The target was an HTH cro/C1-type domain-containing protein: MTLSIDARALVIESIQDGLAQGTLEIGEAVRRLRVEVTGLHQSQFAKMCKISVRTLVHIEHGEGNQTLKSLNSVFRPFGLKMGVVRIRRDFS

The starting nanobody, numbered sequentially along its chain, was: EVQLVESGGGLVQPGRSLTLSCAASGFTVLLGVMGWYRQAPGKQRELVALILVIAIEYADSVKGRFTISRDNAKNSIYLQMNSLRPEDTALYYCAARGLLSKEYYWGQGTQVTVSS

Predicted structure:
Amino acid sequence: MTLSIDARALVIESIQDGLAQGTLEIGEAVRRLRVEVTGLHQSQFAKMCKISVRTLVHIEHGEGNQTLKSLNSVFRPFGLKMGVVRIRRDFS
Amino acid sequence: EVQLVESGGGLVQPGRSLTLSCAASGFTVLLGVMGWYRQAPGKQRELVALILVIAIEYADSVKGRFTISRDNAKNSIYLQMNSLRPEDTALYYCAARGLLSKEYYWGQGTQVTVSS
Repeated sequence: MTLSIDARALVIESIQDGLAQGTLEIGEAVRRLRVEVTGLHQSQFAKMCKISVRTLVHIEHGEGNQTLKSLNSVFRPFGLKMGVVRIRRDFS
Repeated sequence: EVQLVESGGGLVQPGRSLTLSCAASGFTVLLGVMGWYRQAPGKQRELVALILVIAIEYADSVKGRFTISRDNAKNSIYLQMNSLRPEDTALYYCAARGLLSKEYYWGQGTQVTVSS
């Protein structure tokens, strides 16, 4: 848990890439941001994101009924938000 | 446009303390990498402290003496400098960059002079 600032920035980039490519589940992405980038326990992280601990636990476990608003609350501290991407094509 | 405005520099005796402030506009201090660099005459600019989210990194030369902090409501960062030494004399710059950017935005700098 003693990664440099640049290493933490690369972890955020890697997580964003996995989400954009569909290879990383949203709940696991949130868990990794919390653990690998912040090092915070769930109660501390939920407080930072201004959501309940229960909401955070549900998000991390991939349990349904999460709103776009609550998901954006956990991504905003990392400069991220939920959005849409184009279906990939071959590009030169 | 991004503006970073430093304040709090001055002339102090060795062993004393100063607090530097950097107010940002056009850039949200929580959403990127923020920090302090310094440059003494005739030397290259060097890292003093960085902050990303809650992660903090210090240069070895200031560790234990300097503390960086962030106030999101005021969109500002601070550098508390304790136990100042003559070798801390430098122009101190606030720096900001986006998470994935290689290039920093810079303030104009605030002078800190530590002398008897």

All structures and effects on binding described here were computed with a structure prediction model, not measured.

The replacement L52→F, in the binder's CDR2, greatly improved predicted binding and gave the reference for subsequent variants. The starting nanobody could not be placed reliably, whereas F52 packed against target I5, R8 and V37. The larger aromatic side chain probably filled this partly hydrophobic patch better.

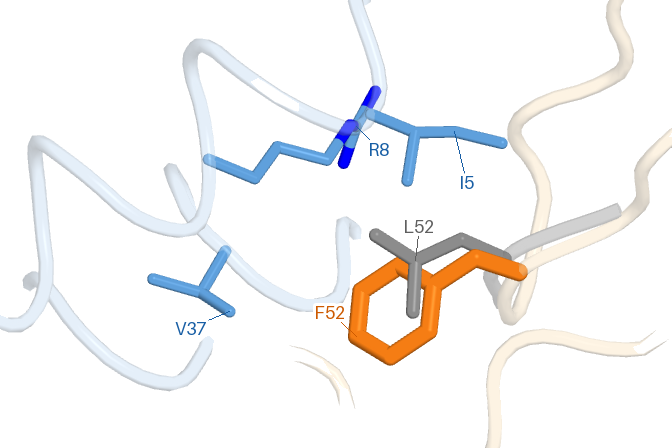
L52→F beside target I5, R8 and V37, with the old side chain superimposed in gray, the new one in orange and target residues in blue. Throughout, dashed lines are the polar contacts of just the one model drawn; the text follows the consensus of the predictions, so the two can differ.

F52→V ranked far worse than the reference. The packing on target I5, R8 and V37 gave way to an uncertain binding mode, suggesting that valine, although hydrophobic, was too short to stand in for the ring.

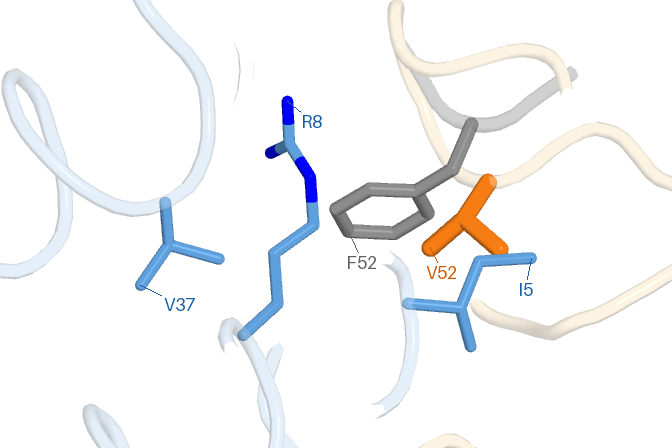
F52→V with target I5, R8 and V37.

L30→Y + A55→Q scored far below the reference. In CDR1, tyrosine lay against target M48, as leucine had. In CDR2, Q55 exchanged alanine's packing on target R8 for a hydrogen bond and reached target I5. These contacts did not explain the decline.

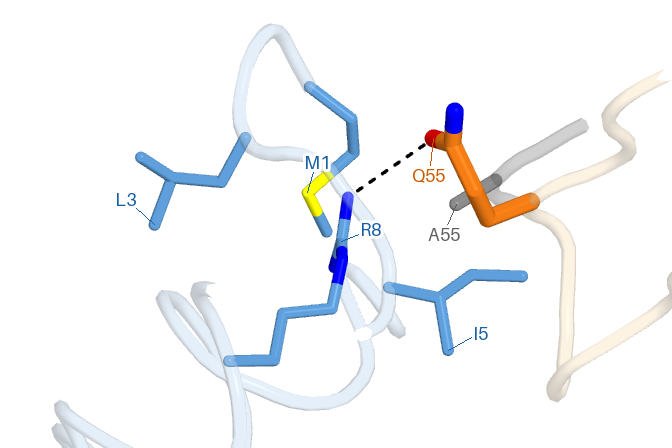
A55→Q with target M1, L3, I5 and R8.

With V33→F + E57→L, predicted binding was greatly reduced. Binder V33 (CDR1) and E57 (CDR2) had both rested on target I5, and the variant had no dependable placement. Phenylalanine may have crowded the site, and a leucine side chain cannot make glutamate's hydrogen bond to the I5 backbone, but the effects were not separated.

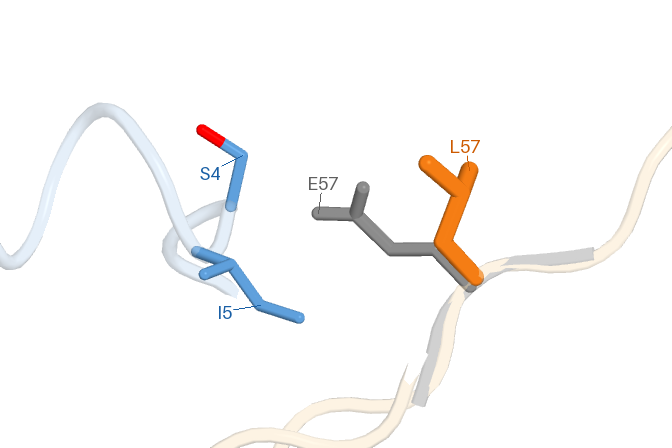
E57→L overlaid on the reference pose, with target S4 and I5.

A55→Y + L99→I outperformed the reference in silico, and both replacements were carried forward. Where alanine had met only target R8, Y55 packed on T2, R8 and T38 and hydrogen-bonded to R8. In CDR3, I99 kept target A9 and I12 while trading I5 and R8 for F78, and binder E57 gained contact with target S4. Either tyrosine's reach or isoleucine's fit to an apolar surface could have been responsible.

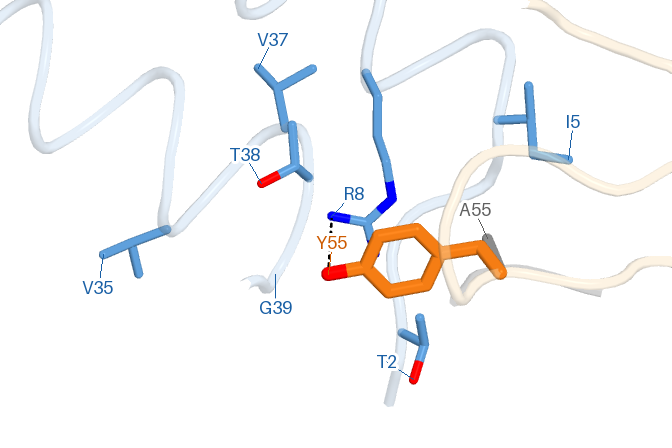
A55→Y with target residues including T2, R8 and T38.

L50→Y + Y55→N was predicted to bind far worse. In CDR2, Y50 pressed on target I5, which leucine had only grazed, while N55 retained just the packing on target R8. Binder E57 also lost its hold on target S4 and I5. Removing the ring at 55 and adding bulk at 50 may both have been costly.

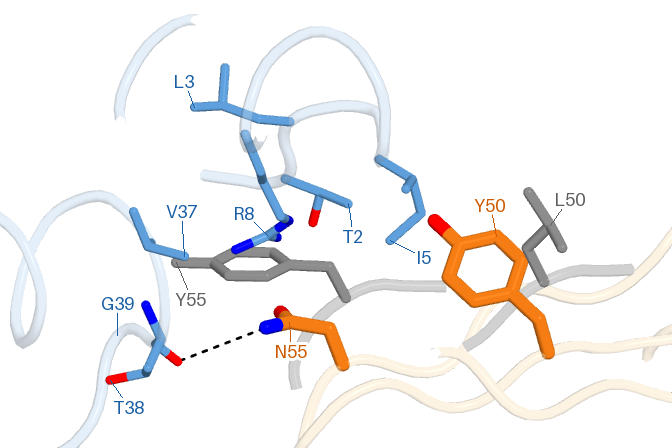
L50→Y + Y55→N with target residues including I5, R8 and T38.

I54→T, also in CDR2, ranked far worse. Isoleucine had covered target G39, whereas threonine merely brushed T38. Binder L50 and Y55 settled on target I5, but Y55 lost its hydrogen bond to target R8 and its packing on T38, and binder E57 left target S4. Isoleucine thus appeared to help position the surrounding loop.

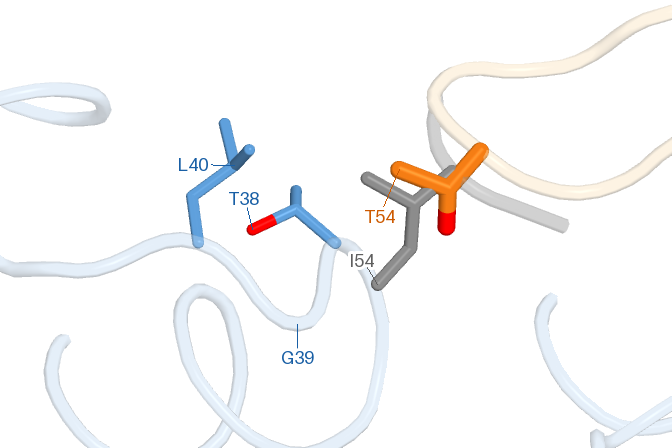
I54→T with target T38, G39 and L40.

The CDR1 pair L30→M + L31→T scored above the reference and replaced it. Position 30 still packed on target M48, and position 31 on M48 and P77. A flexible methionine and a smaller threonine may have fitted more comfortably, although the unchanged partners offered no clear explanation.

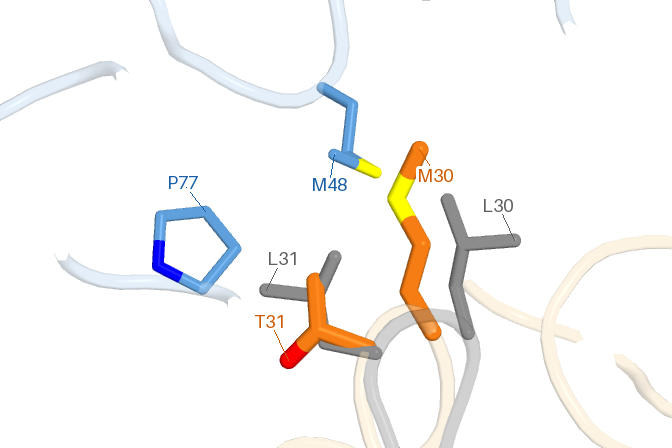
L30→M + L31→T with target M48 and P77.

F52→L + E57→D underperformed severely in silico. In the reference, F52 lay on target I5 and V37, and E57 on target S4 and I5, but the variant could not be docked with confidence. The similar behavior of the starting design pointed to leucine at 52 as the likely cause.

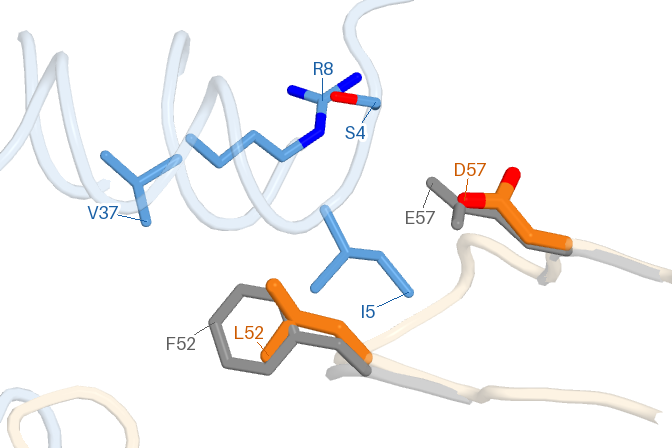
F52→L + E57→D overlaid on the reference pose, with target S4, I5, R8 and V37.

Predicted binding was reduced by T31→F + L50→A. F31 kept target M48 and P77, and A50 only skimmed target L3 and I5. Binder Y55 lost its hydrogen bonds to target R8 and the G39 backbone, while binder I99 shifted from target F78 to R8. The changes in size may therefore have acted indirectly.

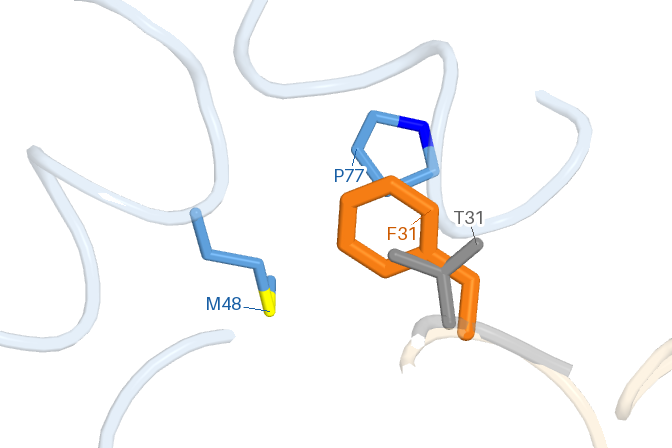
T31→F with target M48 and P77.

L50→K + E57→N ranked worse. Lysine turned a marginal contact with target I5 into packing and formed a salt bridge with target D6. N57 stayed on target I5 but lacked glutamate's backbone hydrogen bond and its contact with target S4. The new charge pair apparently did not compensate.

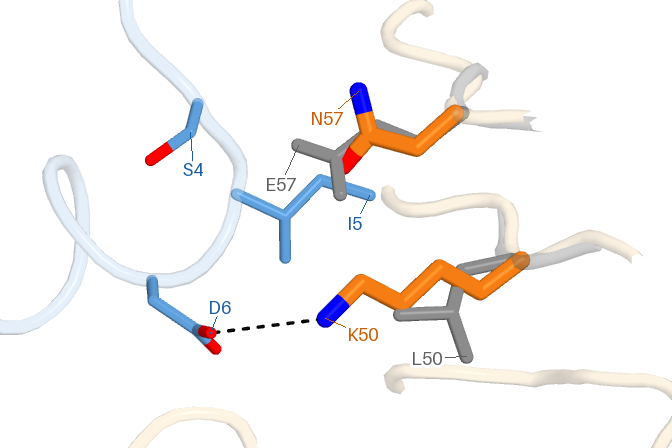
L50→K + E57→N with target S4, I5 and D6.

V53→I + I54→T scored below the reference. CDR2 position 53 remained against target T38 and L40, while T54 swapped packing on target G39 for a hydrogen bond to the T38 backbone. Binder Y55 moved toward target S4 and I5, giving up T38 and its hydrogen bonds to R8 and G39, much as with I54→T alone.

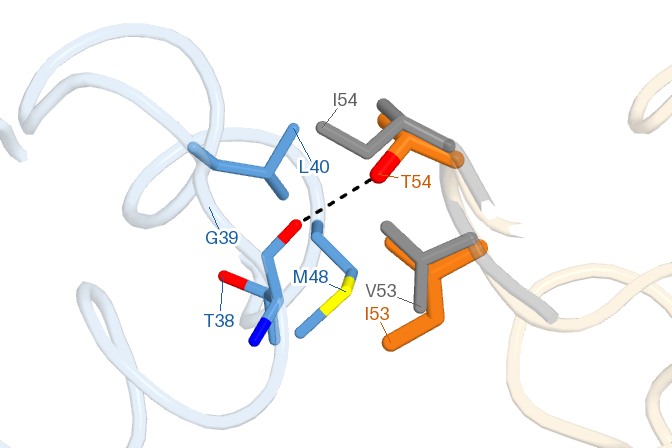
V53→I + I54→T with target T38, G39, L40 and M48.

I54→T + E57→D was also predicted to bind worse. T54 again bonded to the target T38 backbone instead of covering G39, and binder Y55 shifted in the same way. The shorter D57 left target S4 and I5 without finding a stable partner. Threonine's polar contact seemed a poor substitute for isoleucine's packing.

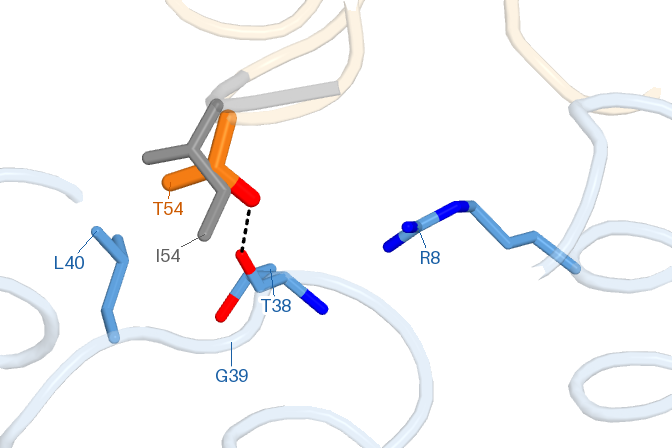
I54→T with target R8, T38, G39 and L40.

For F52→M, predicted binding fell sharply. No well-defined complex remained once the ring on target I5 and V37 was removed. Because methionine is long and hydrophobic, this suggested that phenylalanine's flat, rigid shape mattered.

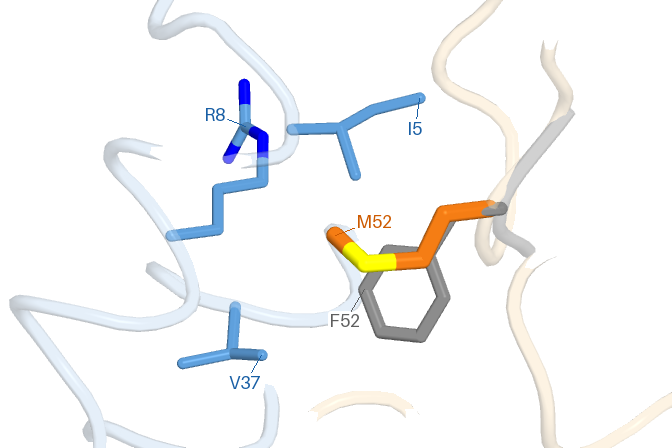
F52→M overlaid on the reference pose, with target I5, R8 and V37.

T31→N + L50→Y ranked far below the reference. N31 moved from target M48 and P77 to R76, and Y50 packed more closely on target I5. CDR2 found new contacts, but binder F52, V53 and I54 lost target V37, L40 and G39, respectively. Either asparagine's polarity or tyrosine's bulk might have displaced the binder.

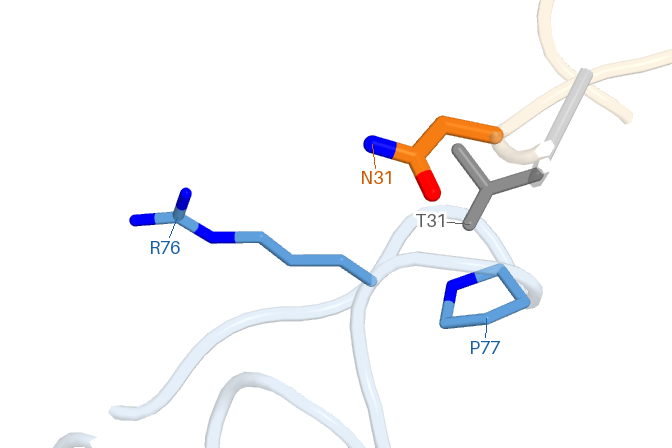
T31→N with target R76 and P77, the reference overlaid on the variant's pose.

F52→L alone underperformed by a wide margin in silico. Without phenylalanine against target I5 and V37, the placement again became unreliable, so the replacements retained elsewhere could not make up for the ring.

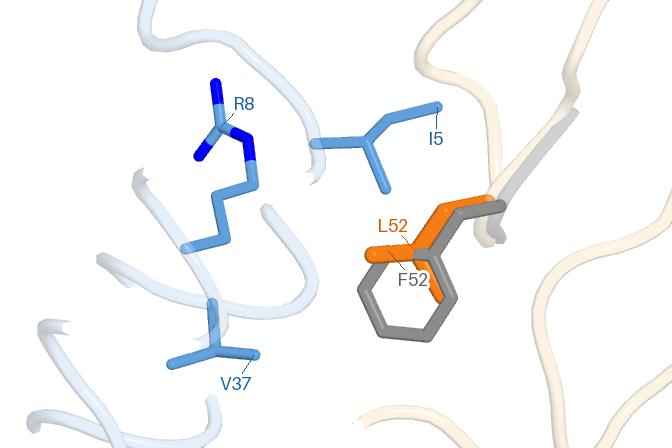
F52→L overlaid on the reference pose, with target I5, R8 and V37.

L50→A + E57→D left predicted binding essentially unchanged, and the reference was kept. Like leucine, A50 hardly reached target I5. D57 added packing on target L3 and hydrogen bonds to the S4 side chain and backbone, while binder Y55 lost its bonds to target R8 and G39. Gains and losses may have canceled, with the small alanine perhaps letting aspartate approach the target.

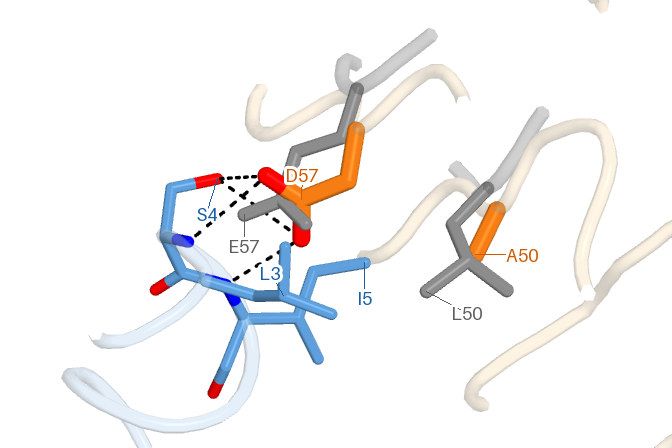
L50→A + E57→D with target L3, S4 and I5.

Y55→E ranked worse. Glutamate packed on target I5 and R8 and formed a salt bridge with R8, but lacked tyrosine's contacts with target T38 and the G39 backbone. Binder L100, in CDR3, also lost target L80. Matching the arginine's charge appeared less useful than spanning the patch around it.

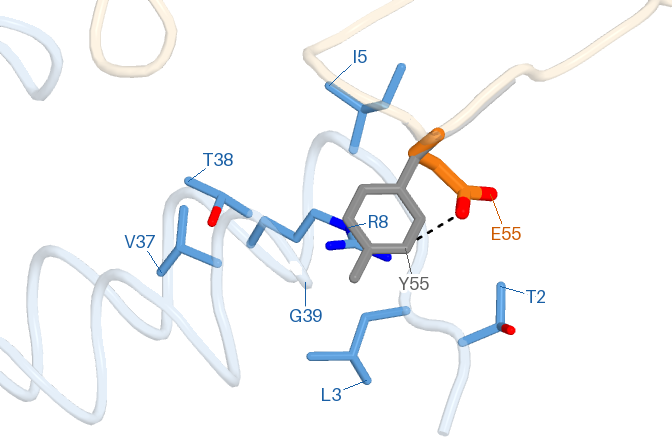
Y55→E with target residues including I5, R8, T38 and G39.

R97→G, in CDR3, scored below the reference. Arginine's salt bridge to target D6 disappeared, glycine made no lasting contact, and binder Y55 lost its hydrogen bonds to target R8 and G39. The missing charge pair, and possibly a more flexible loop, could account for the result.

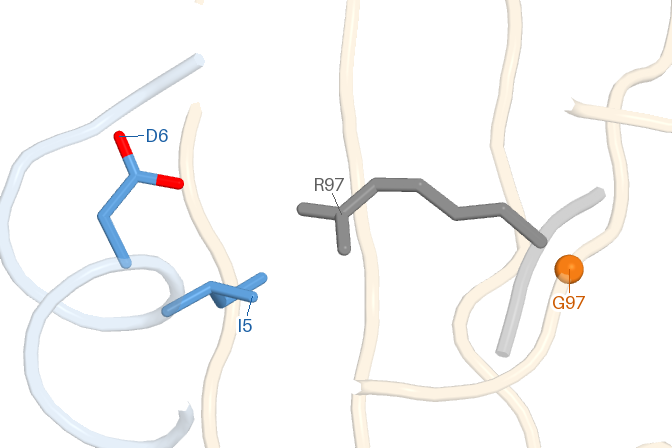
R97→G with target I5 and D6.

The best design overall combined L30→M + L31→T + L52→F + A55→Y + L99→I, ranked far above the start and had a confidently predicted interface. Its sequence was: EVQLVESGGGLVQPGRSLTLSCAASGFTVMTGVMGWYRQAPGKQRELVALIFVIYIEYADSVKGRFTISRDNAKNSIYLQMNSLRPEDTALYYCAARGILSKEYYWGQGTQVTVSS

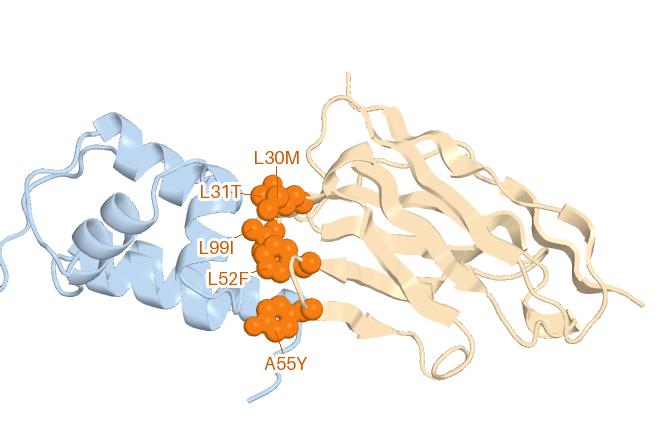
The final complex, with the target in pale blue, the binder in pale orange and side chains differing from the start as orange spheres.

Taken together, the predictions favored an interface centered on CDR2. The clearest preference was for phenylalanine at binder position 52, against target I5 and V37. Beside it, the best design had aliphatic V53 and I54 over target T38 to L40, and Y55 combining packing with hydrogen bonds to target R8 and G39. An acidic residue at 57 could engage the target backbone around I5, although that position was never varied alone. In CDR3, the predictions favored arginine at 97 opposite target D6, with hydrophobic I99 and L100 covering target A9, I12, F78 and L80. In CDR1, M30 and T31 were favored as a pair over target M48 and P77, while V33 rested on target I5.

The predictions argued against leucine, valine or methionine at binder position 52, threonine at 54, glutamate at 55 and glycine at 97. Aromatic residues at 30, 31, 33 or 50 appeared only in lower-ranked variants, though always alongside another replacement. A new salt bridge or hydrogen bond generally did not improve predicted binding when it came at the expense of the existing CDR2 contacts.